Client: The target is a DUF4194 domain-containing protein from Microbacteriaceae, possibly just one domain of it: MSTIDAHDDAESEIAIDTDPDGDWGVDHAFGEARPGGLPDAARRVLAEILTKRFVVRPGQSNDSWWATLIAYRSELLDRLADLYFDLIIDEGERVVFKRRTDGEEAPKRLLKSERPLSRDASFLLIFLRGECAYTDGEDGPVTVTRTELEEFLRAYRHEGNGNAVGFENRVSTAIGLLLELKLLQQDRDADYLFTISPALPALVGIEEIARLDAIYRKGLVSAEGEDPVLPGEEEGGSSQW

The starting design is a 77-residue minibinder: SLLDLFIALFSYYKRIKKKIKNGGGSSEYLKKEAEELKKIMERIADVIEERAKNSDDKDAKEEAKIIEELRKKLDKL

In silico complex, binder last:
Amino acid sequence: MSTIDAHDDAESEIAIDTDPDGDWGVDHAFGEARPGGLPDAARRVLAEILTKRFVVRPGQSNDSWWATLIAYRSELLDRLADLYFDLIIDEGERVVFKRRTDGEEAPKRLLKSERPLSRDASFLLIFLRGECAYTDGEDGPVTVTRTELEEFLRAYRHEGNGNAVGFENRVSTAIGLLLELKLLQQDRDADYLFTISPALPALVGIEEIARLDAIYRKGLVSAEGEDPVLPGEEEGGSSQW
Amino acid sequence: SLLDLFIALFSYYKRIKKKIKNGGGSSEYLKKEAEELKKIMERIADVIEERAKNSDDKDAKEEAKIIEELRKKLDKL
Repeated sequence: MSTIDAHDDAESEIAIDTDPDGDWGVDHAFGEARPGGLPDAARRVLAEILTKRFVVRPGQSNDSWWATLIAYRSELLDRLADLYFDLIIDEGERVVFKRRTDGEEAPKRLLKSERPLSRDASFLLIFLRGECAYTDGEDGPVTVTRTELEEFLRAYRHEGNGNAVGFENRVSTAIGLLLELKLLQQDRDADYLFTISPALPALVGIEEIARLDAIYRKGLVSAEGEDPVLPGEEEGGSSQW
Repeated sequence: SLLDLFIALFSYYKRIKKKIKNGGGSSEYLKKEAEELKKIMERIADVIEERAKNSDDKDAKEEAKIIEELRKKLDKL
């Protein structure tokens, strides 16, 4: 599962100078690469995939970023494989993300963008995926209300044997994370209404659910220490992804 | 917990099954997805029940009772 839109400054991003000495002016994307390296455009794509949970490039036929991704997908895949990642590209929804390869020998989490989502956010994603599946075959936007999200989270066991304190804060935090990741978009006029991103089904498929299941079976411990650090929130799902 | 994950997946599974019953245009794809999801849920339920057999923990026994009821509902879907 991946989660972040492009250039979220909450992550430590490196600013890349696009014009260091002017030799790119000859317009050679592939043939001008340094020996053994990628052209500058492909390096920028790689860097963004590494620093973000996912990248969505909706609907533009002239998107050079996406064109670069597709043109260099084999090389990008090779670089990511060296770091124990698979490269997942959904051309229909124009979503790309990395996923850690299965393997006992892979090192633990290497990047901040590999941090699992909080438990609450992860379960909301499962709920939202179900909402998307229900409307399958119809093109209208899929919407959900804050009340529906609250009721879903309330309907299964609260963290800590039902000693829920600050439930409303946890719901707001989980929704806020999904908004930050652009998996939900808040309605301009009704702040209780959200539109589910069309990219969500590509990000939360059966393969990703199976990985979540495997993490829960292996970990067996609370995921509280692995959530992204937010005010008043626990770190989520250390054994998830 | 595994029980929490099962419950979340159960909600998702119900949505898929309802869409299939309503004759959605993508019913073959949805049937495959439902089948795979059910396999995952059954494995989770098996783990929860096995833990209850191997433990005197009251919480583990209670989770197994909840899973038994949910399996009955699952089989009716």

Where does it sit?

Consultant: On a mostly helical site. The target offers hydrophobic side chains such as F123, I126, I206, I209 and Y216, along with charged ones such as R119, R129, E131, D213 and R217. The binder meets them with its first two helices. Residues numbered above 100 belong to the target, and all substitutions are in the binder. Every structure and outcome here comes from prediction, with no binding measured.

Client: Is A8V/R15K/I16L predicted to weaken or strengthen binding?

Consultant: Strengthen it, so this mutant becomes the running best. All three positions are in helix 1. A8 rests only on the target's I126, while the branched V8 also reaches F123, F152 and Y156. K15 keeps the arginine's salt bridge to E131 and its contact with G130, but leaves Y134. L16, like the isoleucine, only grazes A133. Fuller hydrophobic packing at position 8 is a plausible cause, though this mutant cannot separate the three substitutions.

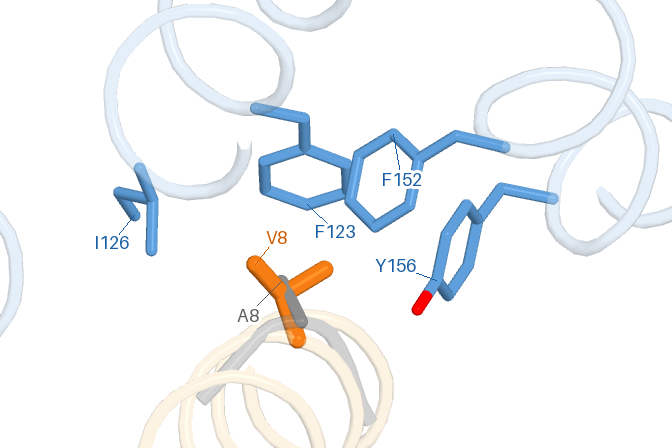
A8V beside target residues F123, I126, F152 and Y156, with the old side chain gray, the new one orange and the target's residues blue. These views use one predicted model apiece and draw its polar contacts as dashes; a bond that most other predictions lack is treated as absent in the text.

Client: Does L37W enhance the modelled binding?

Consultant: No, it reduces it sharply, and the running best stands. L37, in helix 2, lightly touches the target's I206 and I209. With tryptophan, the binder has no reliable placement, so there are no new contacts to read. A light contact need not mean spare room, and the large indole may simply not fit.

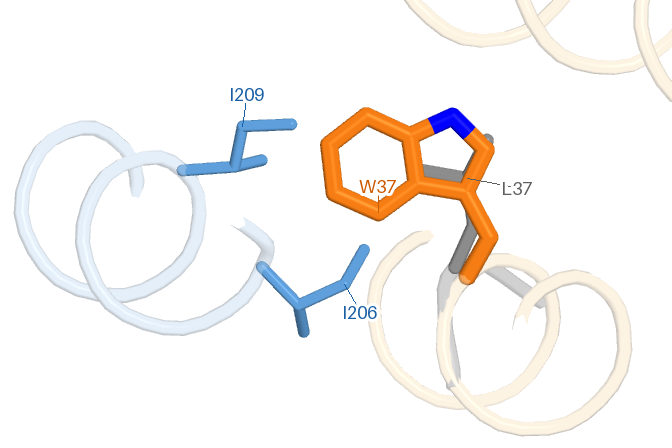
L37W laid onto the earlier design's pose, with target residues I206 and I209.

Client: What does Y12D do to predicted binding?

Consultant: It weakens it drastically and is dropped. Y12, in helix 1, lies against the target's I126, R129, G130 and I209, bridging two parts of the site. The aspartate mutant finds no convincing pose. I infer that a short, charged side chain cannot replace the ring's broad surface, even with R129 nearby to pair with.

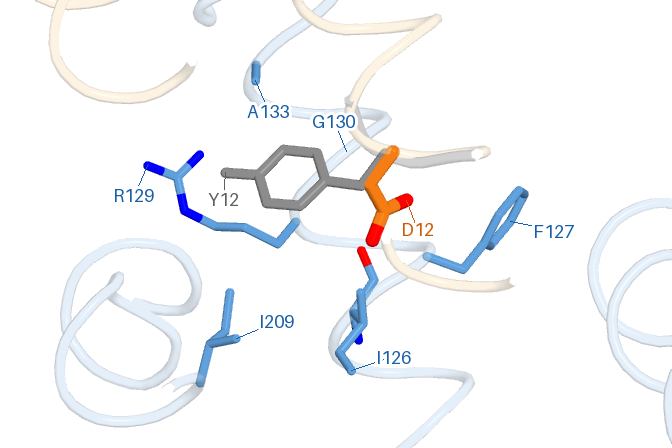
Y12D laid onto the earlier design's pose, among target residues I126, F127, R129, G130, A133 and I209.

Client: Choose one label for the computed effect of L2F/E36W/I44M: beneficial, detrimental or neutral.

Consultant: Detrimental, severely, so none is kept. L2, at the start of helix 1, contacts the target's Y216, R217 and L220. In helix 2, E36 leans on I206 and I44 on D213. The mutant cannot be placed with confidence. Two new aromatic side chains could crowd the interface, but no single substitution can be blamed.

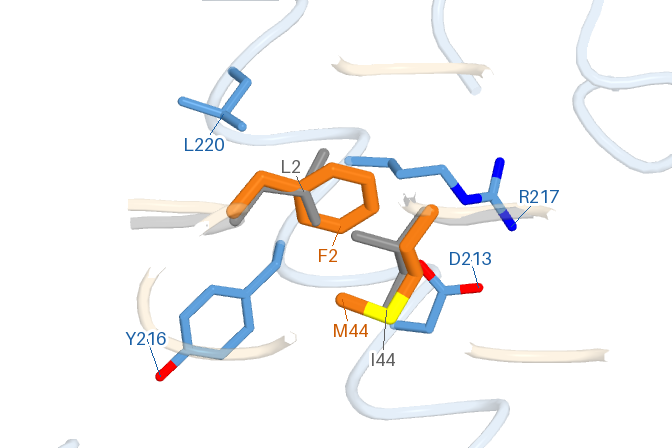
L2F and I44M laid onto the earlier design's pose, with target residues D213, Y216, R217 and L220.

Client: Compare R51I with the running best: which is predicted to bind more tightly?

Consultant: The running best, by a wide margin. R51, in helix 2, only brushes the target's R217 and L220, yet isoleucine leaves the binding pose uncertain. Those slight contacts don't explain so large a loss. A long, polar side chain may suit this edge better than a branched hydrophobic one.

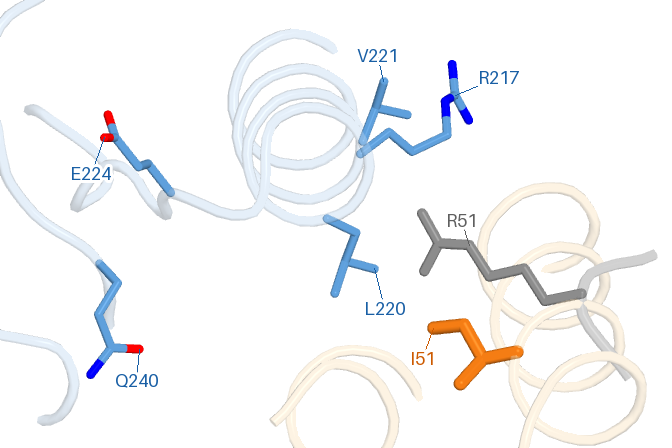
R51I with target residues R217, L220, V221, E224 and Q240.

Client: Should I expect L5Q/R51P to boost binding?

Consultant: No, expect a steep decline, and the mutant is set aside. L5, in helix 1, sits against the target's F123, D213 and Y216, while R51 makes its light contact with R217 and L220. No dependable pose emerges. Glutamine puts a polar amide beside aromatic rings, and proline can disrupt helix 2, so either or both could be responsible.

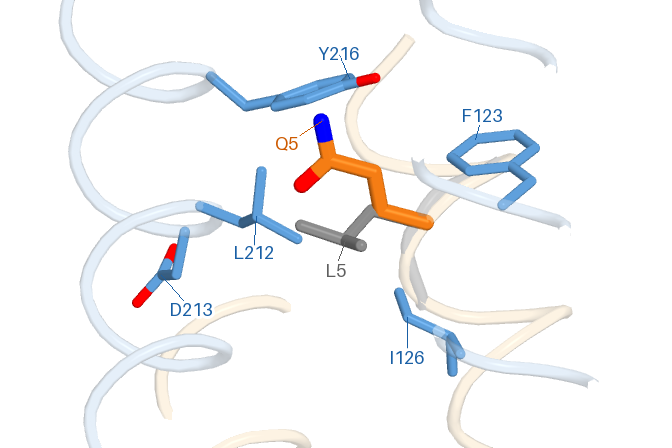
L5Q laid onto the earlier design's pose, with target residues F123, I126, L212, D213 and Y216.

Client: Does R43F weaken or strengthen binding in the prediction?

Consultant: It weakens it greatly, and arginine stays. In the running best, R43 in helix 2 forms a salt bridge with the target's D213 while lying near the like-charged R217. Phenylalanine removes both the attraction and the repulsion, and the binder no longer docks convincingly. That suggests a polar partner for D213 is worth more than relief from R217, though the ring may also fit poorly.

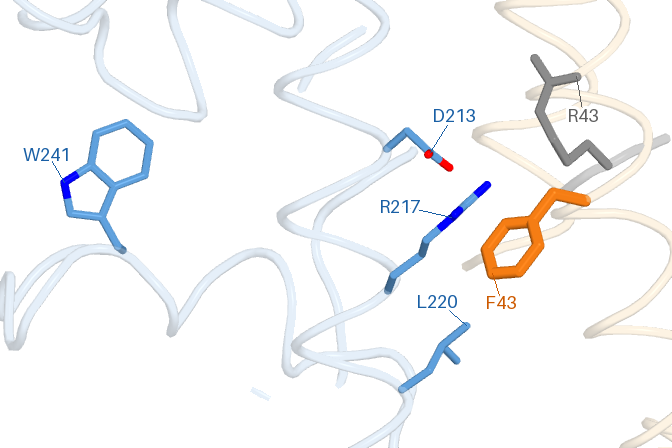
R43F with target residues D213, R217, L220 and W241.

Client: Is I7K/Y29K expected to enhance binding?

Consultant: Yes, it enhances predicted binding and becomes the running best. In helix 1, K7 lies on the target's Y156 as the isoleucine does; lysine's hydrocarbon stem can cover a ring while its charge stays in water. In helix 2, Y29 skims R129, whereas K29 has no lasting contact. The contacts don't account for the gain, and neither substitution can take sole credit.

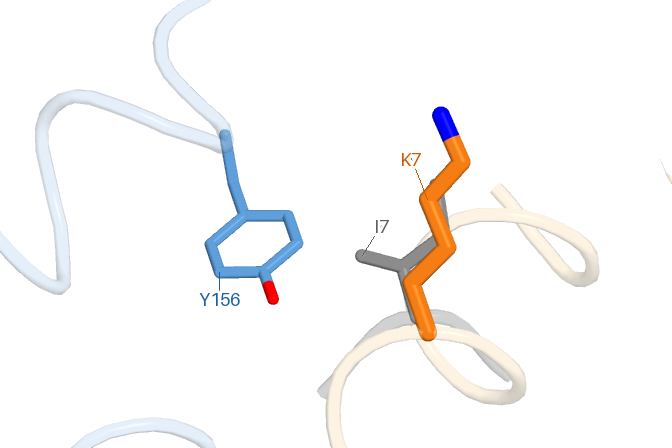
I7K beside target residue Y156.

Client: What is K19A predicted to do to binding?

Consultant: Strengthen it, so it is carried forward. K19, late in helix 1, lies on the target's Y134, and the alanine meets A133 instead. Elsewhere, the binder's L2 loses R217 and L37 loses I206, so the gain doesn't come from a broader interface. A small, helix-favoring residue may let this end settle more comfortably.

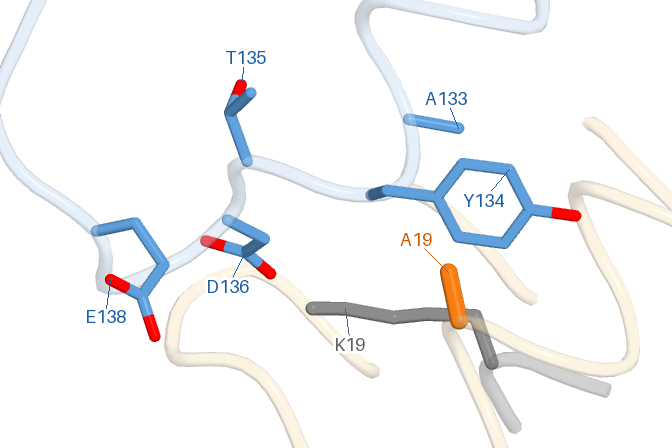
K19A with target residues A133, Y134, T135, D136 and E138.

Client: Would the predictions label V8A beneficial, detrimental or neutral?

Consultant: Detrimental, so valine stays. Alanine keeps contact with the target's F123 and I126 but cannot reach F152 or Y156. The binder's D4 picks up R157 and L5 picks up F123, while D4 loses its salt bridge to R119 and Y12 loses I126. This reversal isolates position 8 and supports the idea that valine helps by filling the space among the target's aromatic rings.

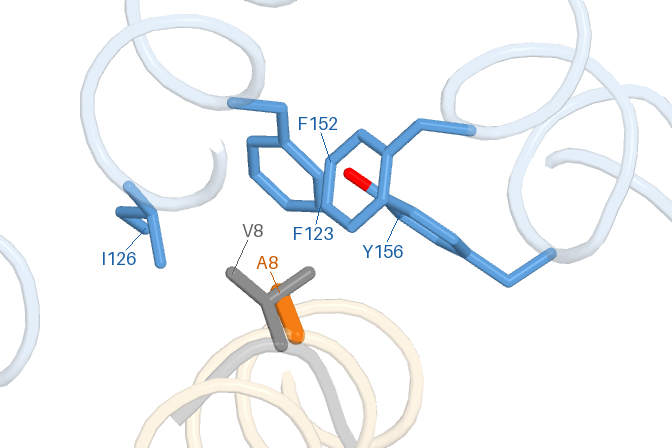
V8A with target residues F123, I126, F152 and Y156.

Client: Which has the tighter modelled binding, A19P/G25E/R51Q or the running best?

Consultant: The running best, which stays. P19 gives up alanine's contact with the target's A133, and E25, in the loop after helix 1, loses glycine's faint contact with D136. In this running best, R51 hydrogen-bonds to the backbone of R217, whereas Q51 merely grazes L220. The binder's L2 regains R217, but Y12 loses its hydrogen bond to R129 and L37 leaves I209. Proline in a helix, an acid near D136 and the shorter side chain at 51 are all possible causes.

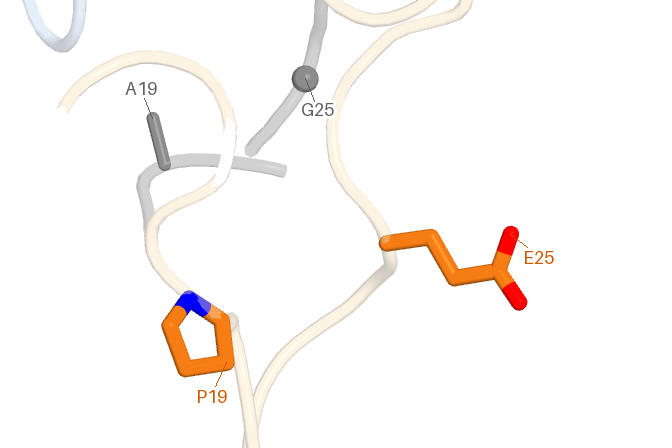
A19P and G25E, with the old binder laid onto the new pose and no target residue close enough to draw.

Client: Should I expect a boost in binding from E33R/L37K?

Consultant: No, a large decline is predicted, and both are discarded. In helix 2, E33 pairs with the target's R129 and touches I206, while L37 rests on I209. The mutant adopts a different pose, in which R33 and K37 both form salt bridges to E131 and K37 touches G130. Reversing the charge facing R129 and putting a charge against I209 probably disfavors the original placement. New salt bridges need not mean a better interface.

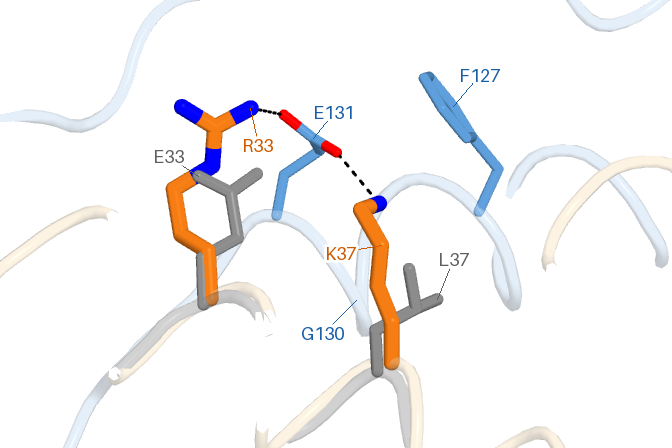
E33R and L37K, with the old binder laid onto the new pose, beside target residues F127, G130 and E131.

Client: Does S11N/N22S/D75N weaken or strengthen computed binding?

Consultant: Neither; it is about steady, and the running best is unchanged. None of the original residues holds a contact with the target. In helix 1, N11 now brushes F127, F152 and Y156, and S22 brushes Y134. N75, in helix 3, still makes no lasting contact. Such glancing touches seem to add little.

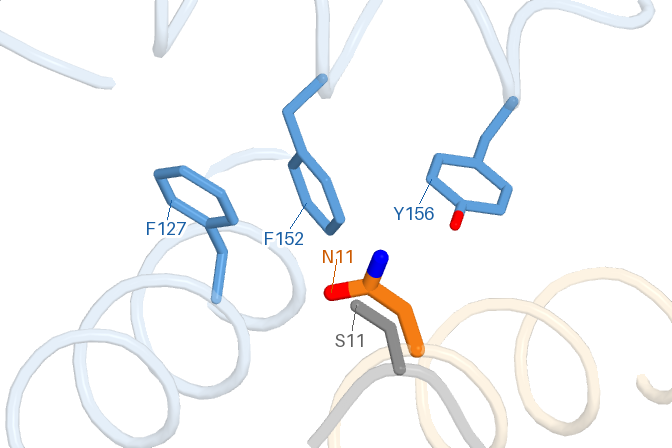
S11N with target residues F127, F152 and Y156.

Client: Does N22S alone enhance predicted binding?

Consultant: No, it is essentially unaltered, so N22 stays. Serine again just reaches the target's Y134, which asparagine does not, and the binder's L2 regains R217. This end of helix 1 appears to accept either small polar residue.

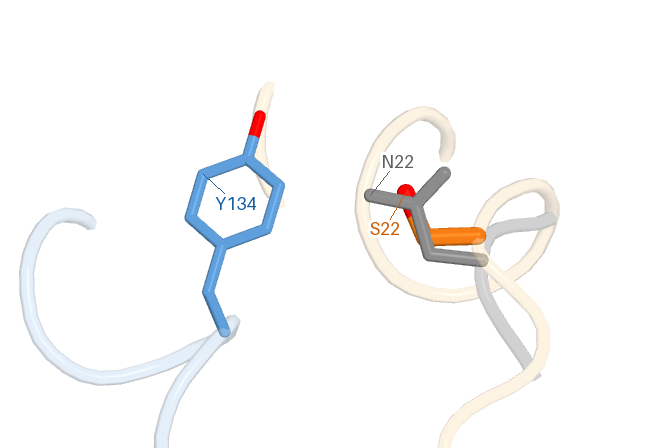
N22S beside target residue Y134.

Client: What does S11N/G25S/S26G do to binding in the model?

Consultant: Nothing notable; predicted binding holds steady, and the mutant is not adopted. N11 grazes the target's F127 and Y156. In the binder's loop, G25's faint touch on D136 disappears, as does S26's backbone hydrogen bond to it. That bond looks dispensable, perhaps because water can readily replace it at the rim.

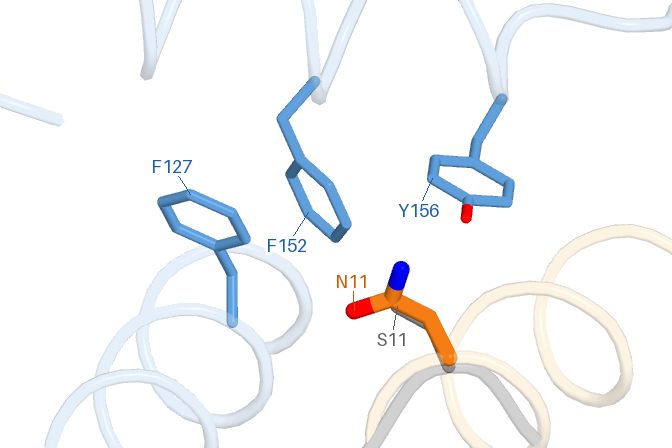
S11N near target residues F127, F152 and Y156.

Client: Is the predicted effect of G24S/S26N/K58P beneficial, detrimental or neutral?

Consultant: Neutral, so the running best remains. In the loop, S24 gains a contact with the target's Y134 that glycine lacks, while N26 loses the hydrogen bond to D136. Position 58, in helix 3, has no steady target contact as lysine or proline. The gain and loss may cancel, or both may matter little.

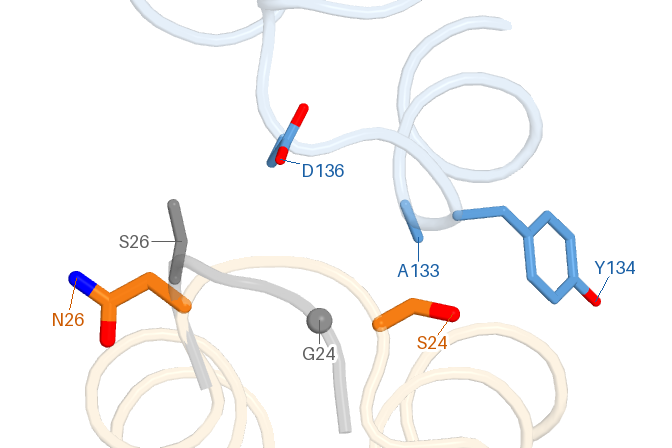
G24S and S26N with target residues A133, Y134 and D136.

Client: Compare S11N alone with the running best: which should bind more tightly?

Consultant: Neither; they look equivalent in the prediction, and serine stays. Asparagine reaches the edges of the target's F127 and F152, where serine makes no steady contact. As in the combined mutants, a polar amide skimming aromatic rings seems to bury too little to count.

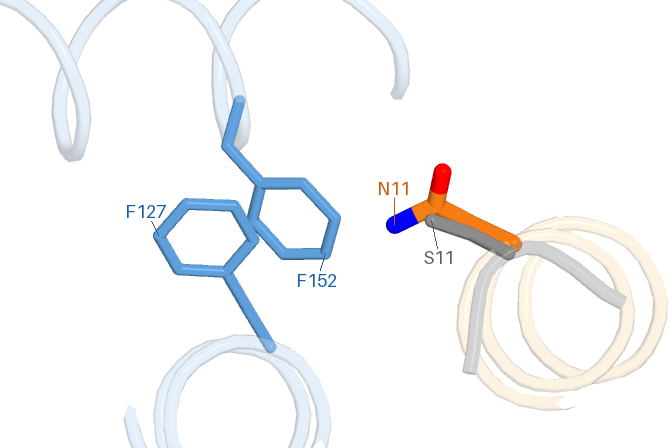
S11N with target residues F127 and F152.

Client: Should I expect L2H/Y12H/R51K to boost binding?

Consultant: No, expect a large decline; the running best holds. H2 stays on the target's Y216 and adds a hydrogen bond to its backbone. H12 keeps I126 and the hydrogen bond to R129, touches Y134, and hydrogen-bonds to both Y134 and the I126 backbone, but it loses G130 and I209. K51 loses the bond to R217. The binder's L16, L30 and E33 gain Y134, while L5 leaves D213, A19 leaves A133 and L37 leaves I209. The new polar contacts apparently cannot repay the lost packing, though the substitutions' shares are unknown.

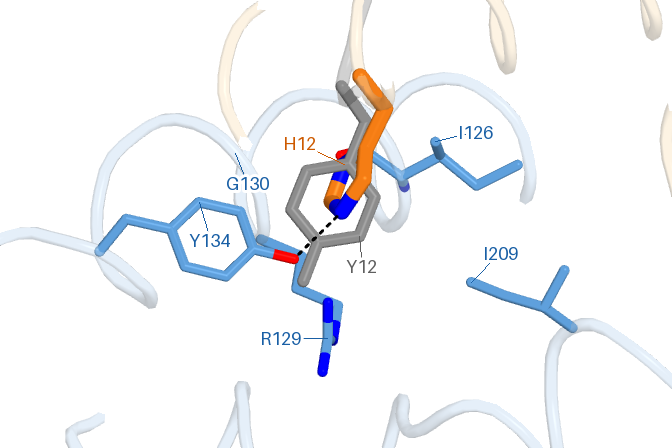
Y12H with target residues I126, R129, G130, Y134 and I209.

Client: Which design comes out best overall?

Consultant: The one carrying I7K/A8V/R15K/I16L/K19A/Y29K. It has a confidently modelled interface and is predicted to bind far better than the start: SLLDLFKVLFSYYKKLKKAIKNGGGSSEKLKKEAEELKKIMERIADVIEERAKNSDDKDAKEEAKIIEELRKKLDKL

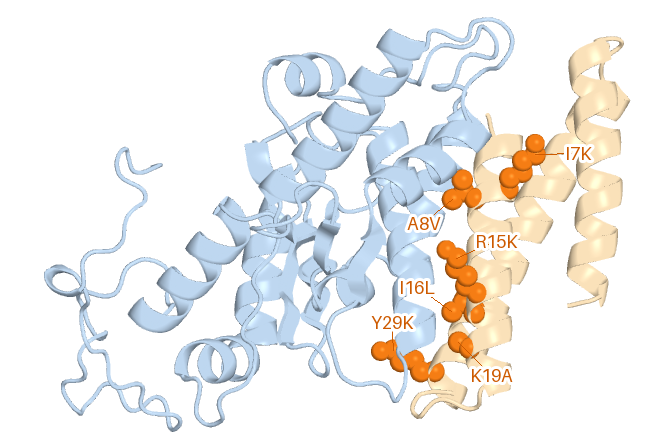
The whole final complex, with the target pale blue, the binder pale orange and the side chains that differ from the start as orange spheres.

Client: So what does this target want from a binder?

Consultant: The predictions favor a snug hydrophobic face on helix 1. The clearest evidence is for valine over alanine at 8, among the target's F123, I126, F152 and Y156, and for tyrosine at 12, spanning I126 to I209. Binder leucines at 2, 5, 9 and 37 complete the packing, although 2 and 5 change only in combinations and 9 is untested. At 19, alanine is favored over lysine.

Around that core, the best design pairs the binder's D4 with the target's R119, K15 with E131 and E33 with R129. The predictions also favor keeping arginine at 43, near D213, and at 51, by the backbone of R217. Positions 11 and 22 and the loop tolerate the small polar swaps tried, without gain. What they disfavor is tryptophan at 37, aspartate at 12 and hydrophobic replacements for those two arginines. With less certainty, they also argue against prolines in the contacting helices, positive charges at 33 and 37 together, and trading packing on I209 for extra polar contacts.